User: The target is the Smr domain-containing protein from Mycena.

Target sequence: MCTSAHEAHNLRKKDGEIDVHGLFVPEAIKKVTTALQTAILDGRKDLRVIVGKGLHSKDNRPRLRPEIMKEMERQNIPCHIHASNAGVLILTVPS

Starting nanobody, numbered sequentially: EVQLVESGGGVVQPGGSLRLSCVASRIDVSKTPMAWYRQTPGNQRDWLATIFVRGITLYADSVKGRFTVSRDNAKNTVYLQMNSLRPEDTALYYCRDFFGKYWGQGTLVTVSS

Predicted complex (target, then binder):
């Protein structure tokens, strides 16, 4: 069976970049790990993950950026915020 | 320091199967992504497969459907089940913390008729 159109769309257009904003954390993690496969095969050094800034969220709702960063730490996946765009995370692609 | 000991390599005919093992120490295979690589003489190491902390597995296209990565957390061991082996699978096989830098000694797989 072919992969879903959602997966194909997210992996092909901005090389080394995927957009997970608006997703629940487990779904975002699955997309990140799948995108790492493509990034490895393409020989990339990093993967850019668009998480959105989440600055308008209510105090009692977790913002996507900190929840994804916390999950990356639990998964032992190296991750940092883009130096000039707080809505983007940078993940290390192993060589 | 991290220690990784690969084993299970050997000589097998085309179409055959082998299961490689990687026993780790000073790293908890249940808490970090673990990966398999292989290297032929004169070439860089090629990534083959990764098993992530929550169990997602990824494979290089060249081995997808033939190789399966798994782990036994109680034994702190990662496995690579290799089926339908081909002569081009002949290589030295390594496991590694996917994001780490330490390499073990590797285990040699030779596929020849």
């Amino acid at each position: 069976m072919c992969t879903s159109a959602h997966e194909a769309h997210n992996l092909r257009k901005k090389d080394g970049e995927i957009d997970v904003h608006g997703l629940f954390v487990p779904e975002a993690i699955k997309k990140v790990t799948t995108a790492l496969q493509t990034a490895i095969l393409d020989g990339r050094k990093d993967l850019r993950v668009i998480v959105g800034k989440g600055l308008h969220s209510k105090d009692n709702r977790p913002r996507l950026r900190p929840e994804i960063m916390k999950e990356m730490e639990r998964q032992n996946i190296p991750c940092h915020i883009h130096a000039s765009n707080a809505g983007v995370l940078i993940l290390t692609v192993p060589s | 320091e991290v220690q990784l000991v690969e084993s299970g390599g050997g000589v097998v005919q085309p179409g055959g199967s082998l299961r490689l093992s990687c026993v780790a120490s000073r790293i908890d295979v249940s808490k970090t992504p673990m990966a398999w690589y292989r290297q032929t003489p004169g070439n860089q190491r090629d990534w083959l497969a990764t098993i992530f902390v929550r169990g997602i597995t990824l494979y290089a296209d060249s081995v997808k459907g033939r190789f399966t990565v798994s782990r036994d957390n109680a034994k702190n061991t990662v496995y690579l089940q290799m089926n339908s082996l081909r002569p081009e699978d002949t290589a030295l096989y390594y496991c590694r913390d996917f994001f780490g830098k330490y390499w073990g000694q590797g285990t040699l797989v030779t596929v020849s008729s």

Expert: All the structures and binding effects discussed here are predicted, and none is measured.

User: The first step combines p.Arg54Ala in CDR2 with p.Phe99Tyr in CDR3. Arg54 forms a salt bridge with target Glu71 and touches Gln75, but lies near the like-charged Arg74. Phe99 rests on target Ile77, Pro78 and Pro94. What happens?

Expert: The variant is a better predicted binder and becomes the reference, the design that further substitutions build on and are compared with. Ala54 only grazes the target, while Tyr99 keeps the ring's contacts and adds a hydrogen bond to the backbone of target Thr92. Binder Trp47 and Thr50 also gain hydrogen bonds to target Gln37. Relief of charge repulsion and the new hydroxyl are both plausible causes, but their effects cannot be separated.

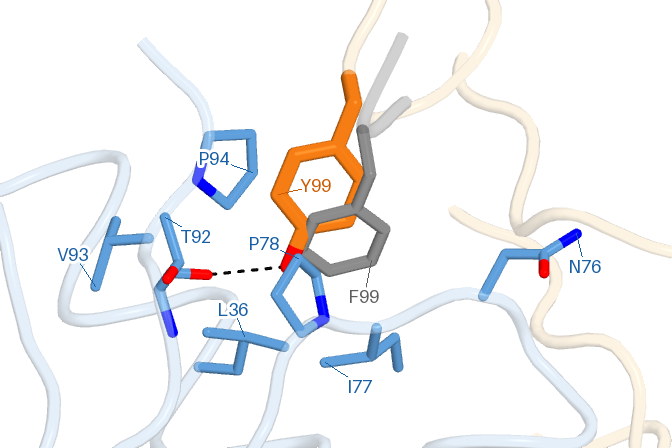
The p.Phe99Tyr substitution near target Ile77, Pro78, Thr92 and Pro94, with the old side chain gray, the new one orange and target residues blue. The close-ups each come from a single predicted structure, whose polar contacts are dashed; the discussion ignores those that don't recur across predictions.

User: What about p.Phe52Trp with p.Phe98Tyr? In the reference, CDR2's Phe52 touches target Thr33, and CDR3's Phe98 sits against target Leu36, Ile40 and Pro94.

Expert: Together they give a much poorer predicted binder. Trp52 spreads across target Thr33, Leu36, Gln37 and Ile40. Tyr98 hydrogen-bonds to Gln37 but leaves Leu36 and Pro94, and binder Tyr99 loses target Pro78. The larger rings may displace CDR3 from its nonpolar patch, though either could be responsible.

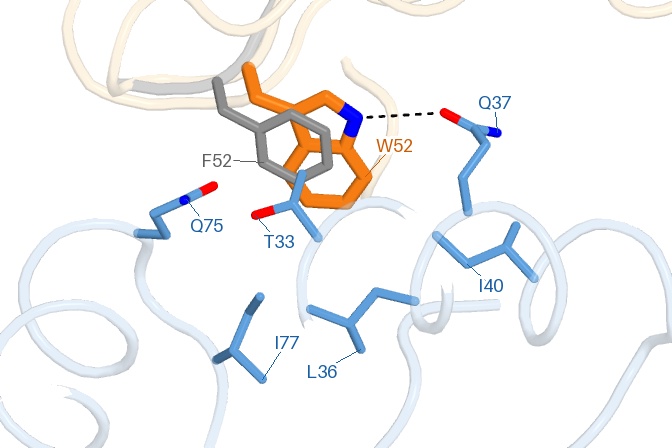
The p.Phe52Trp substitution with target Thr33, Leu36, Gln37 and Ile40.

User: And p.Phe52Glu alone, replacing the ring that touches target Thr33?

Expert: This is a far poorer predicted binder, with no reliably placed complex from which to read contacts. A carboxylate is costly to shield from water, so it probably suits this position badly.

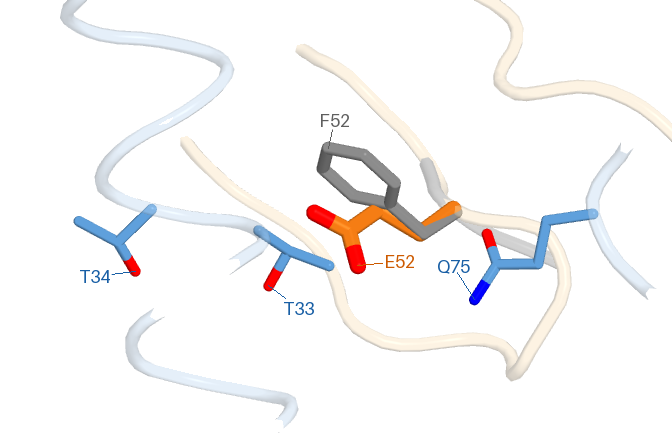
The p.Phe52Glu variant overlaid on the reference pose, near target Thr33, Thr34 and Gln75.

User: Does p.Phe52Ser, small and uncharged, change things beside target Thr33?

Expert: It too makes a much poorer predicted binder, and its position on the target is uncertain. Charge alone therefore cannot explain both results. The common loss is the phenyl ring, whose nonpolar bulk seems to matter.

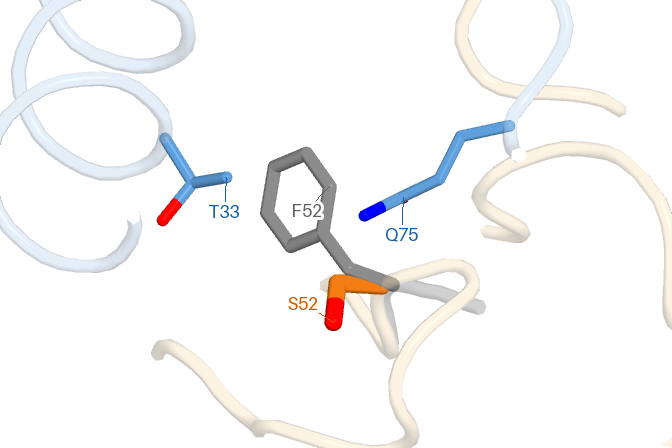
The p.Phe52Ser variant overlaid on the reference pose, near target Thr33 and Gln75.

User: Leu58 in CDR2 lies against target Gln37, on a helix. How does p.Leu58Gln fare?

Expert: The result is a far poorer predicted binder. Gln58 only brushes target Thr33, Thr34 and Gln37, and binder Trp47 and Thr50 lose their hydrogen bonds to Gln37. Leucine likely covers the helix surface in a way that a flexible, polar amide does not.

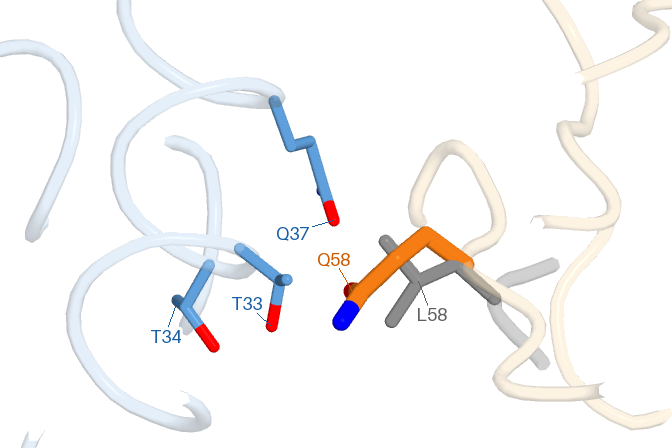
The p.Leu58Gln substitution beside target Thr33, Thr34 and Gln37.

User: Next is p.Lys31Thr with p.Tyr99Ile. Lys31, in CDR1, has a backbone hydrogen bond with target Asn76. Tyr99 contacts target Ile77, Pro78 and Pro94 and bonds to the Thr92 backbone.

Expert: The pair yields a much poorer predicted binder with no dependable pose. Isoleucine has neither the flat ring that suits prolines nor a hydroxyl for target Thr92. That is a likely cost, but Thr31 may contribute too.

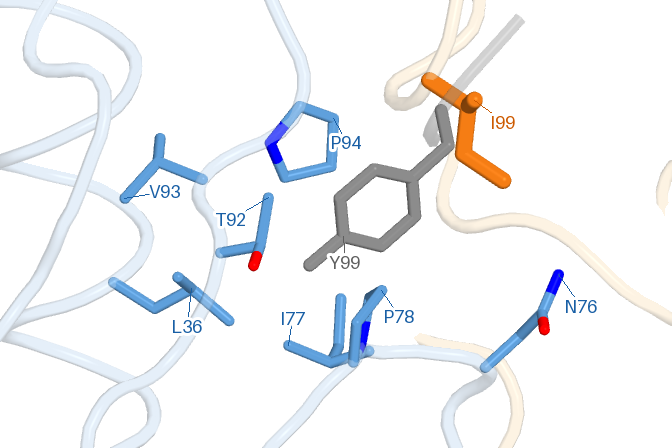
The p.Tyr99Ile substitution near target Ile77, Pro78, Thr92 and Pro94.

User: What does p.Phe98Ile do to the ring's contacts with target Leu36, Ile40 and Pro94?

Expert: The variant is a poorer predicted binder. Of those partners, Ile98 retains only Pro94. Backbone hydrogen bonds from binder Lys31 to target Asn76 and from binder Val53 to target Gln75 also disappear. Isoleucine is nonpolar, but appears too short to span from the target's helix to its loop.

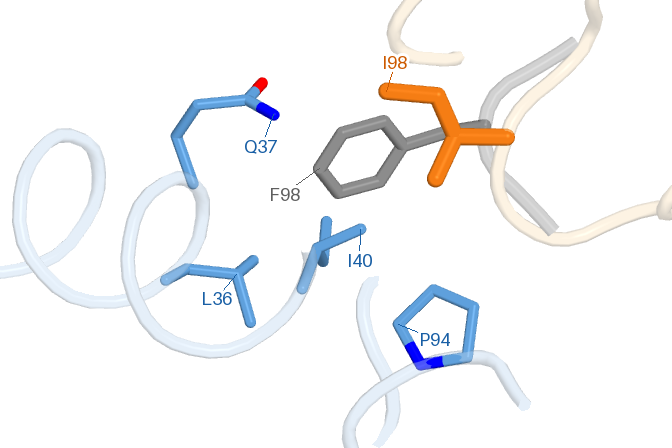
The p.Phe98Ile substitution with target Leu36, Gln37, Ile40 and Pro94.

User: And p.Lys31Ser, at the residue whose backbone bonds to target Asn76?

Expert: It is neither a better nor a poorer predicted binder to any clear degree, so the reference keeps Lys31. Ser31 makes the same backbone bond, which evidently does not require lysine's length or charge.

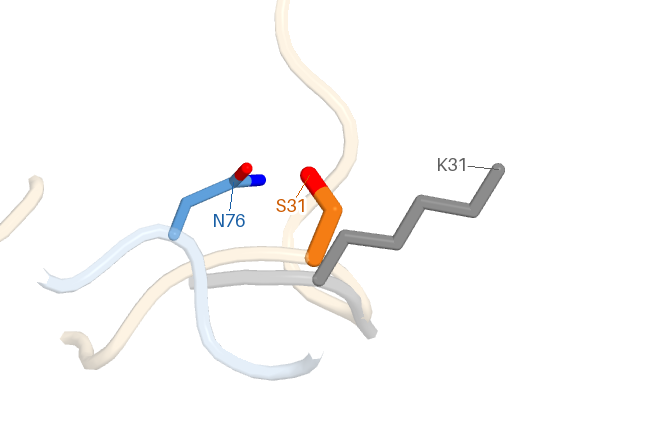
The p.Lys31Ser substitution beside target Asn76.

User: Tyr99 lies on target Ile77, Pro78 and Pro94, with its hydrogen bond to Thr92. What comes of p.Tyr99Trp?

Expert: A far poorer predicted binder comes of it. Trp99 touches target Pro78, Thr92, Val93 and Pro94, but gives up Ile77 and the hydrogen bond. Binder Lys31 also loses its bond to target Asn76. Being aromatic is apparently not enough, and the larger indole may disturb the neighbouring fit.

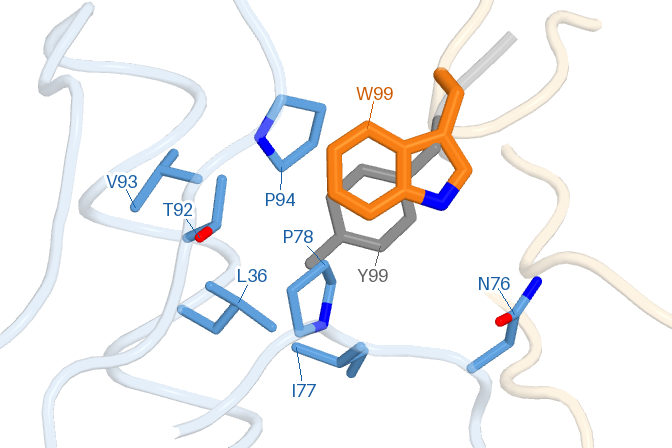
The p.Tyr99Trp substitution among target Ile77, Pro78, Thr92, Val93 and Pro94.

User: How about p.Leu58Glu, where leucine meets target Gln37?

Expert: Glutamate makes this a much poorer predicted binder, and no convincing complex emerges. Taken with the glutamine result, this suggests that position 58 needs a nonpolar surface and tolerates polar groups badly, charged or not.

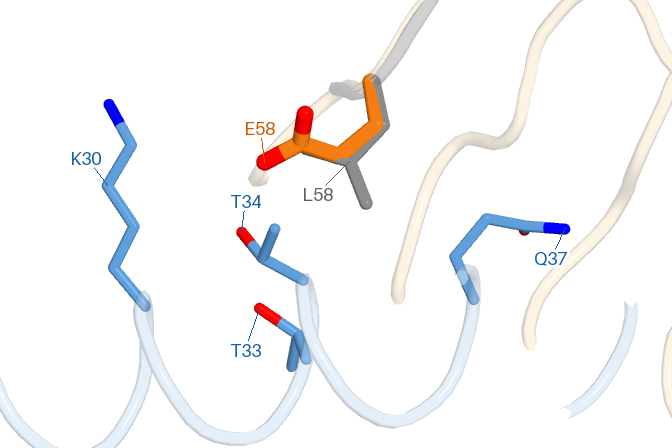
The p.Leu58Glu variant overlaid on the reference pose, near target Lys30, Thr33, Thr34 and Gln37.

User: Now p.Lys31Ser comes with p.Ile56Tyr. Lys31 has its backbone bond to target Asn76, and Ile56, in CDR2, rests on target Ile29 and Lys30.

Expert: This combination is a poorer predicted binder. Ser31 preserves the backbone bond. Tyr56 stays on target Lys30 and hydrogen-bonds to Thr34, but loses Ile29. Since Ser31 alone makes little difference, tyrosine is the likelier cause, perhaps because its new bond does not repay the lost nonpolar contact.

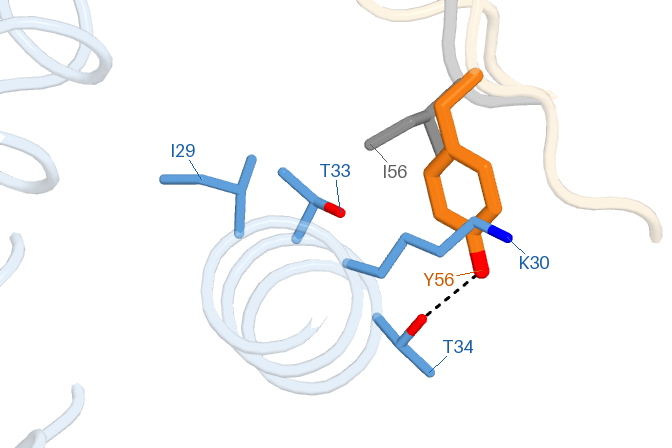
The p.Ile56Tyr substitution with target Ile29, Lys30, Thr33 and Thr34.

User: What of p.Lys31Ile plus p.Phe52Tyr, changing the residues that meet target Asn76 and Thr33, respectively?

Expert: They produce a far poorer predicted binder that cannot be placed with confidence. An added hydroxyl may be unwelcome at position 52, or a side chain branched near the backbone may strain position 31. Neither substitution appears alone, so the cause stays open.

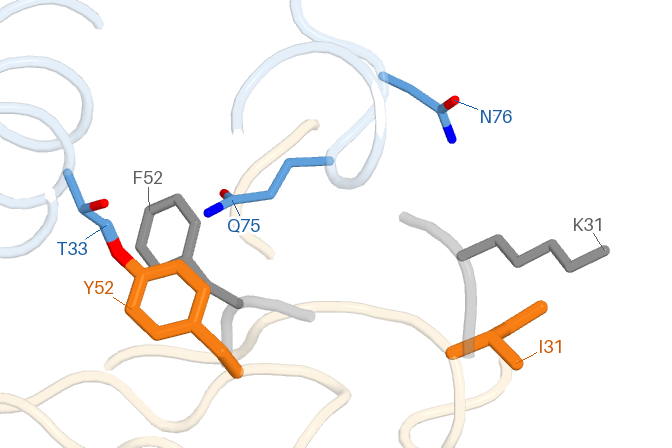
The p.Phe52Tyr and p.Lys31Ile substitutions with target Thr33, Gln75 and Asn76.

User: Ile56 touches target Ile29 and Lys30. What is the effect of p.Ile56Thr?

Expert: The design becomes a poorer predicted binder. Thr56 trades those partners for target Thr33. Binder Thr32 gains a hydrogen bond to target Asn76, while binder Trp47 and Thr50 lose theirs to Gln37. As with tyrosine, a hydroxyl-bearing side chain seems less suitable here than a purely aliphatic one.

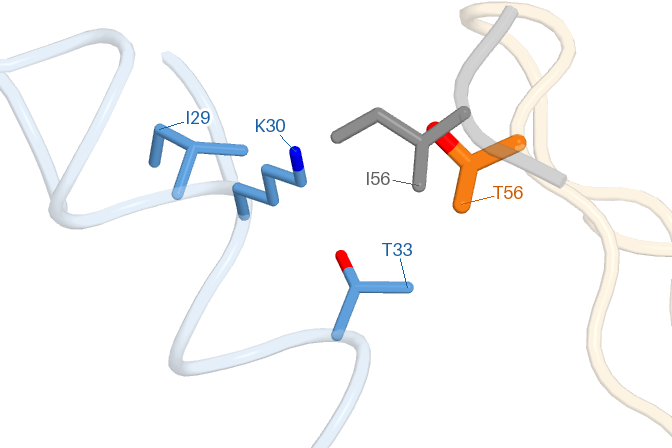
The p.Ile56Thr substitution near target Ile29, Lys30 and Thr33.

User: And p.Tyr99Leu, replacing the residue that covers target Ile77, Pro78 and Pro94 and bonds to Thr92?

Expert: With leucine it is a much poorer predicted binder, lacking a trustworthy pose. Hydrophobicity alone seems insufficient. Considering tryptophan as well, the site appears to favor a ring of tyrosine's size and shape.

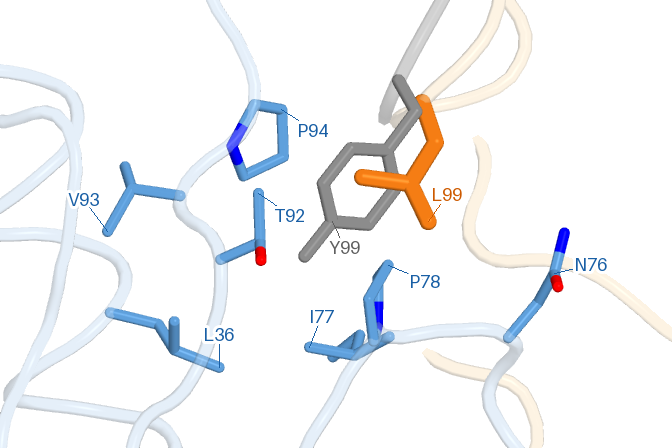
The p.Tyr99Leu substitution near target Ile77, Pro78, Thr92 and Pro94.

User: What happens with p.Lys31Arg, again at the backbone contact with target Asn76?

Expert: This gives a better predicted binder, and Arg31 joins the reference. The backbone bond persists, and binder Tyr99 now also presses against target Thr92. The arginine side chain shows no new partner, so the contacts do not really explain the gain.

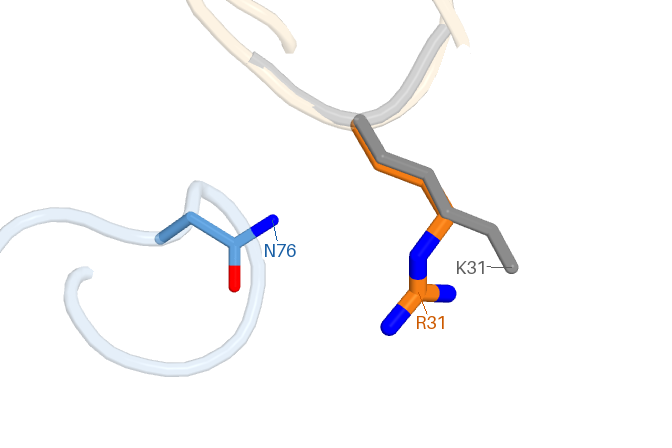
The p.Lys31Arg substitution beside target Asn76.

User: In that reference, Ile56 still lies on target Ile29 and Lys30. How does p.Ile56Leu compare?

Expert: It is a better predicted binder and becomes the reference. The pose shifts, with Leu56 settling against target Thr33 and Gln75 and making a backbone hydrogen bond to Gln75. Binder Phe52 also reaches Gln75, and binder Trp47 gains target Ile40. Leucine stays nonpolar but branches farther from the backbone, which may let CDR2 sit closer to Gln75. The bonds from Trp47 and Thr50 to target Gln37 vanish, as they do with Gln58 and Thr56, so their loss alone does not decide an outcome.

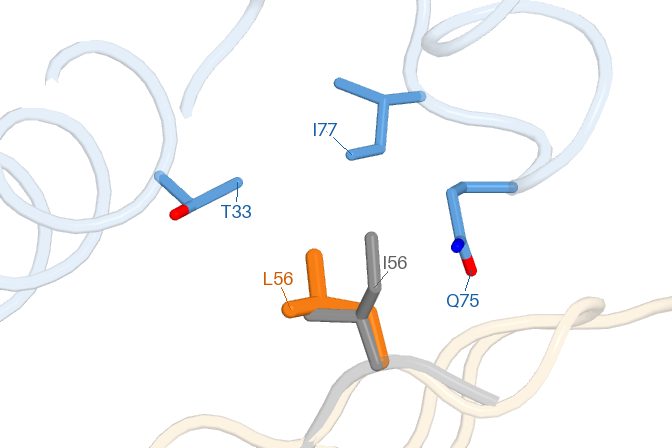
The p.Ile56Leu substitution with the previous binder overlaid on the new pose, near target Thr33, Gln75 and Ile77.

User: Neighbouring Gly55 only skims target Gln75. What does p.Gly55Leu do?

Expert: It makes a far poorer predicted binder. Leu55 finds no lasting partner, and the pose moves again, separating binder Phe52 from target Gln75 and binder Trp47 from target Ile40. Glycine can adopt backbone angles that leucine resists, and the CDR2 turn may depend on them.

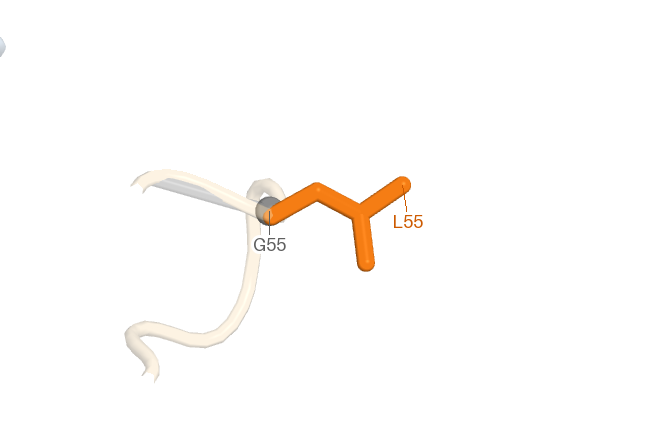
The p.Gly55Leu substitution with the previous binder overlaid on the new pose and no target residue near enough to draw.

User: What about p.Phe98Met with p.Tyr99Arg? Phe98 now contacts target Ile40 and Pro94, while Tyr99 contacts target Pro78, Thr92 and Pro94 and bonds to the Thr92 backbone.

Expert: The variant is a much poorer predicted binder, with no settled placement. Flexible chains replace both rings, and a charge arrives at a largely nonpolar patch. Either change could account for the result.

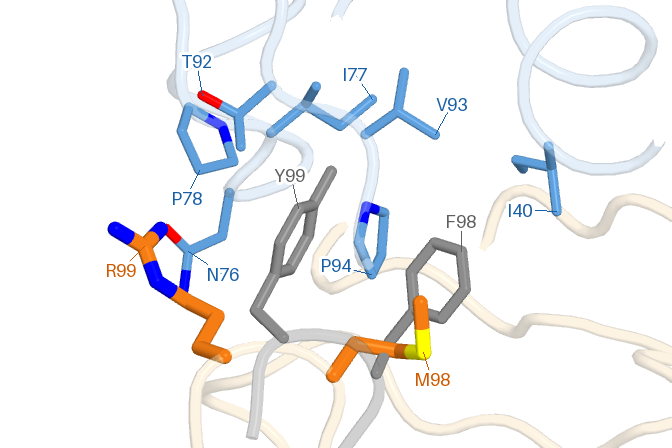
The p.Tyr99Arg and p.Phe98Met variant overlaid on the reference pose, near target Ile40, Pro78, Thr92 and Pro94.

User: Which design is best overall?

Expert: The reference carrying p.Lys31Arg, p.Arg54Ala, p.Ile56Leu and p.Phe99Tyr. It is a far better predicted binder than the starting nanobody, and its interface is modelled with confidence.

Final sequence: EVQLVESGGGVVQPGGSLRLSCVASRIDVSRTPMAWYRQTPGNQRDWLATIFVAGLTLYADSVKGRFTVSRDNAKNTVYLQMNSLRPEDTALYYCRDFYGKYWGQGTLVTVSS

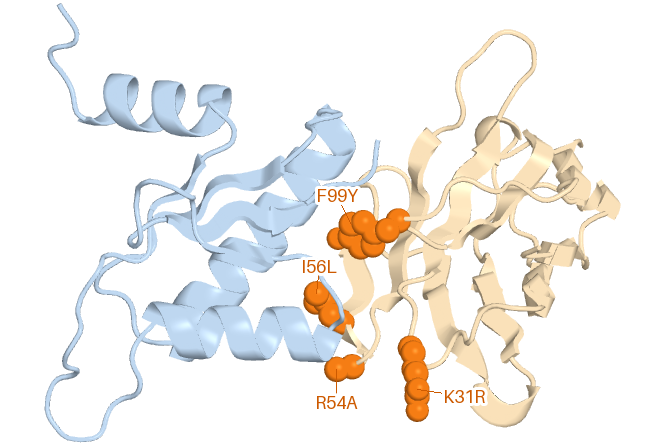
The whole final complex, with the target pale blue, the binder pale orange and side chains that differ from the start as orange spheres.

User: What does this target want from a binder?

Expert: The predictions favor nonpolar coverage of the target helix bearing Thr33, Leu36, Gln37, Ile40 and Leu41. Binder Leu56, Leu58 and the framework's Trp47 provide it, and Tyr59 adds a backbone bond to target Gln37. In CDR3 they favor Phe98 spanning target Ile40 and Pro94, and Tyr99 lying on the target's prolines with a hydrogen bond to the Thr92 backbone.

Around target Gln75 and Asn76, the hydrogen bonds come from the binder's backbone at positions 31, 53, 54 and 56. The preferred side chains there are arginine at 31, phenylalanine at 52, glycine at 55 and leucine at 56, with alanine at 54 supported only in combination with Tyr99.

The predictions argue against polar replacements at binder positions 52, 56 and 58, leucine at 55, aliphatic replacements for the CDR3 rings, and tryptophan at 99. A side chain that fits the existing surface generally does better than one that simply adds bulk.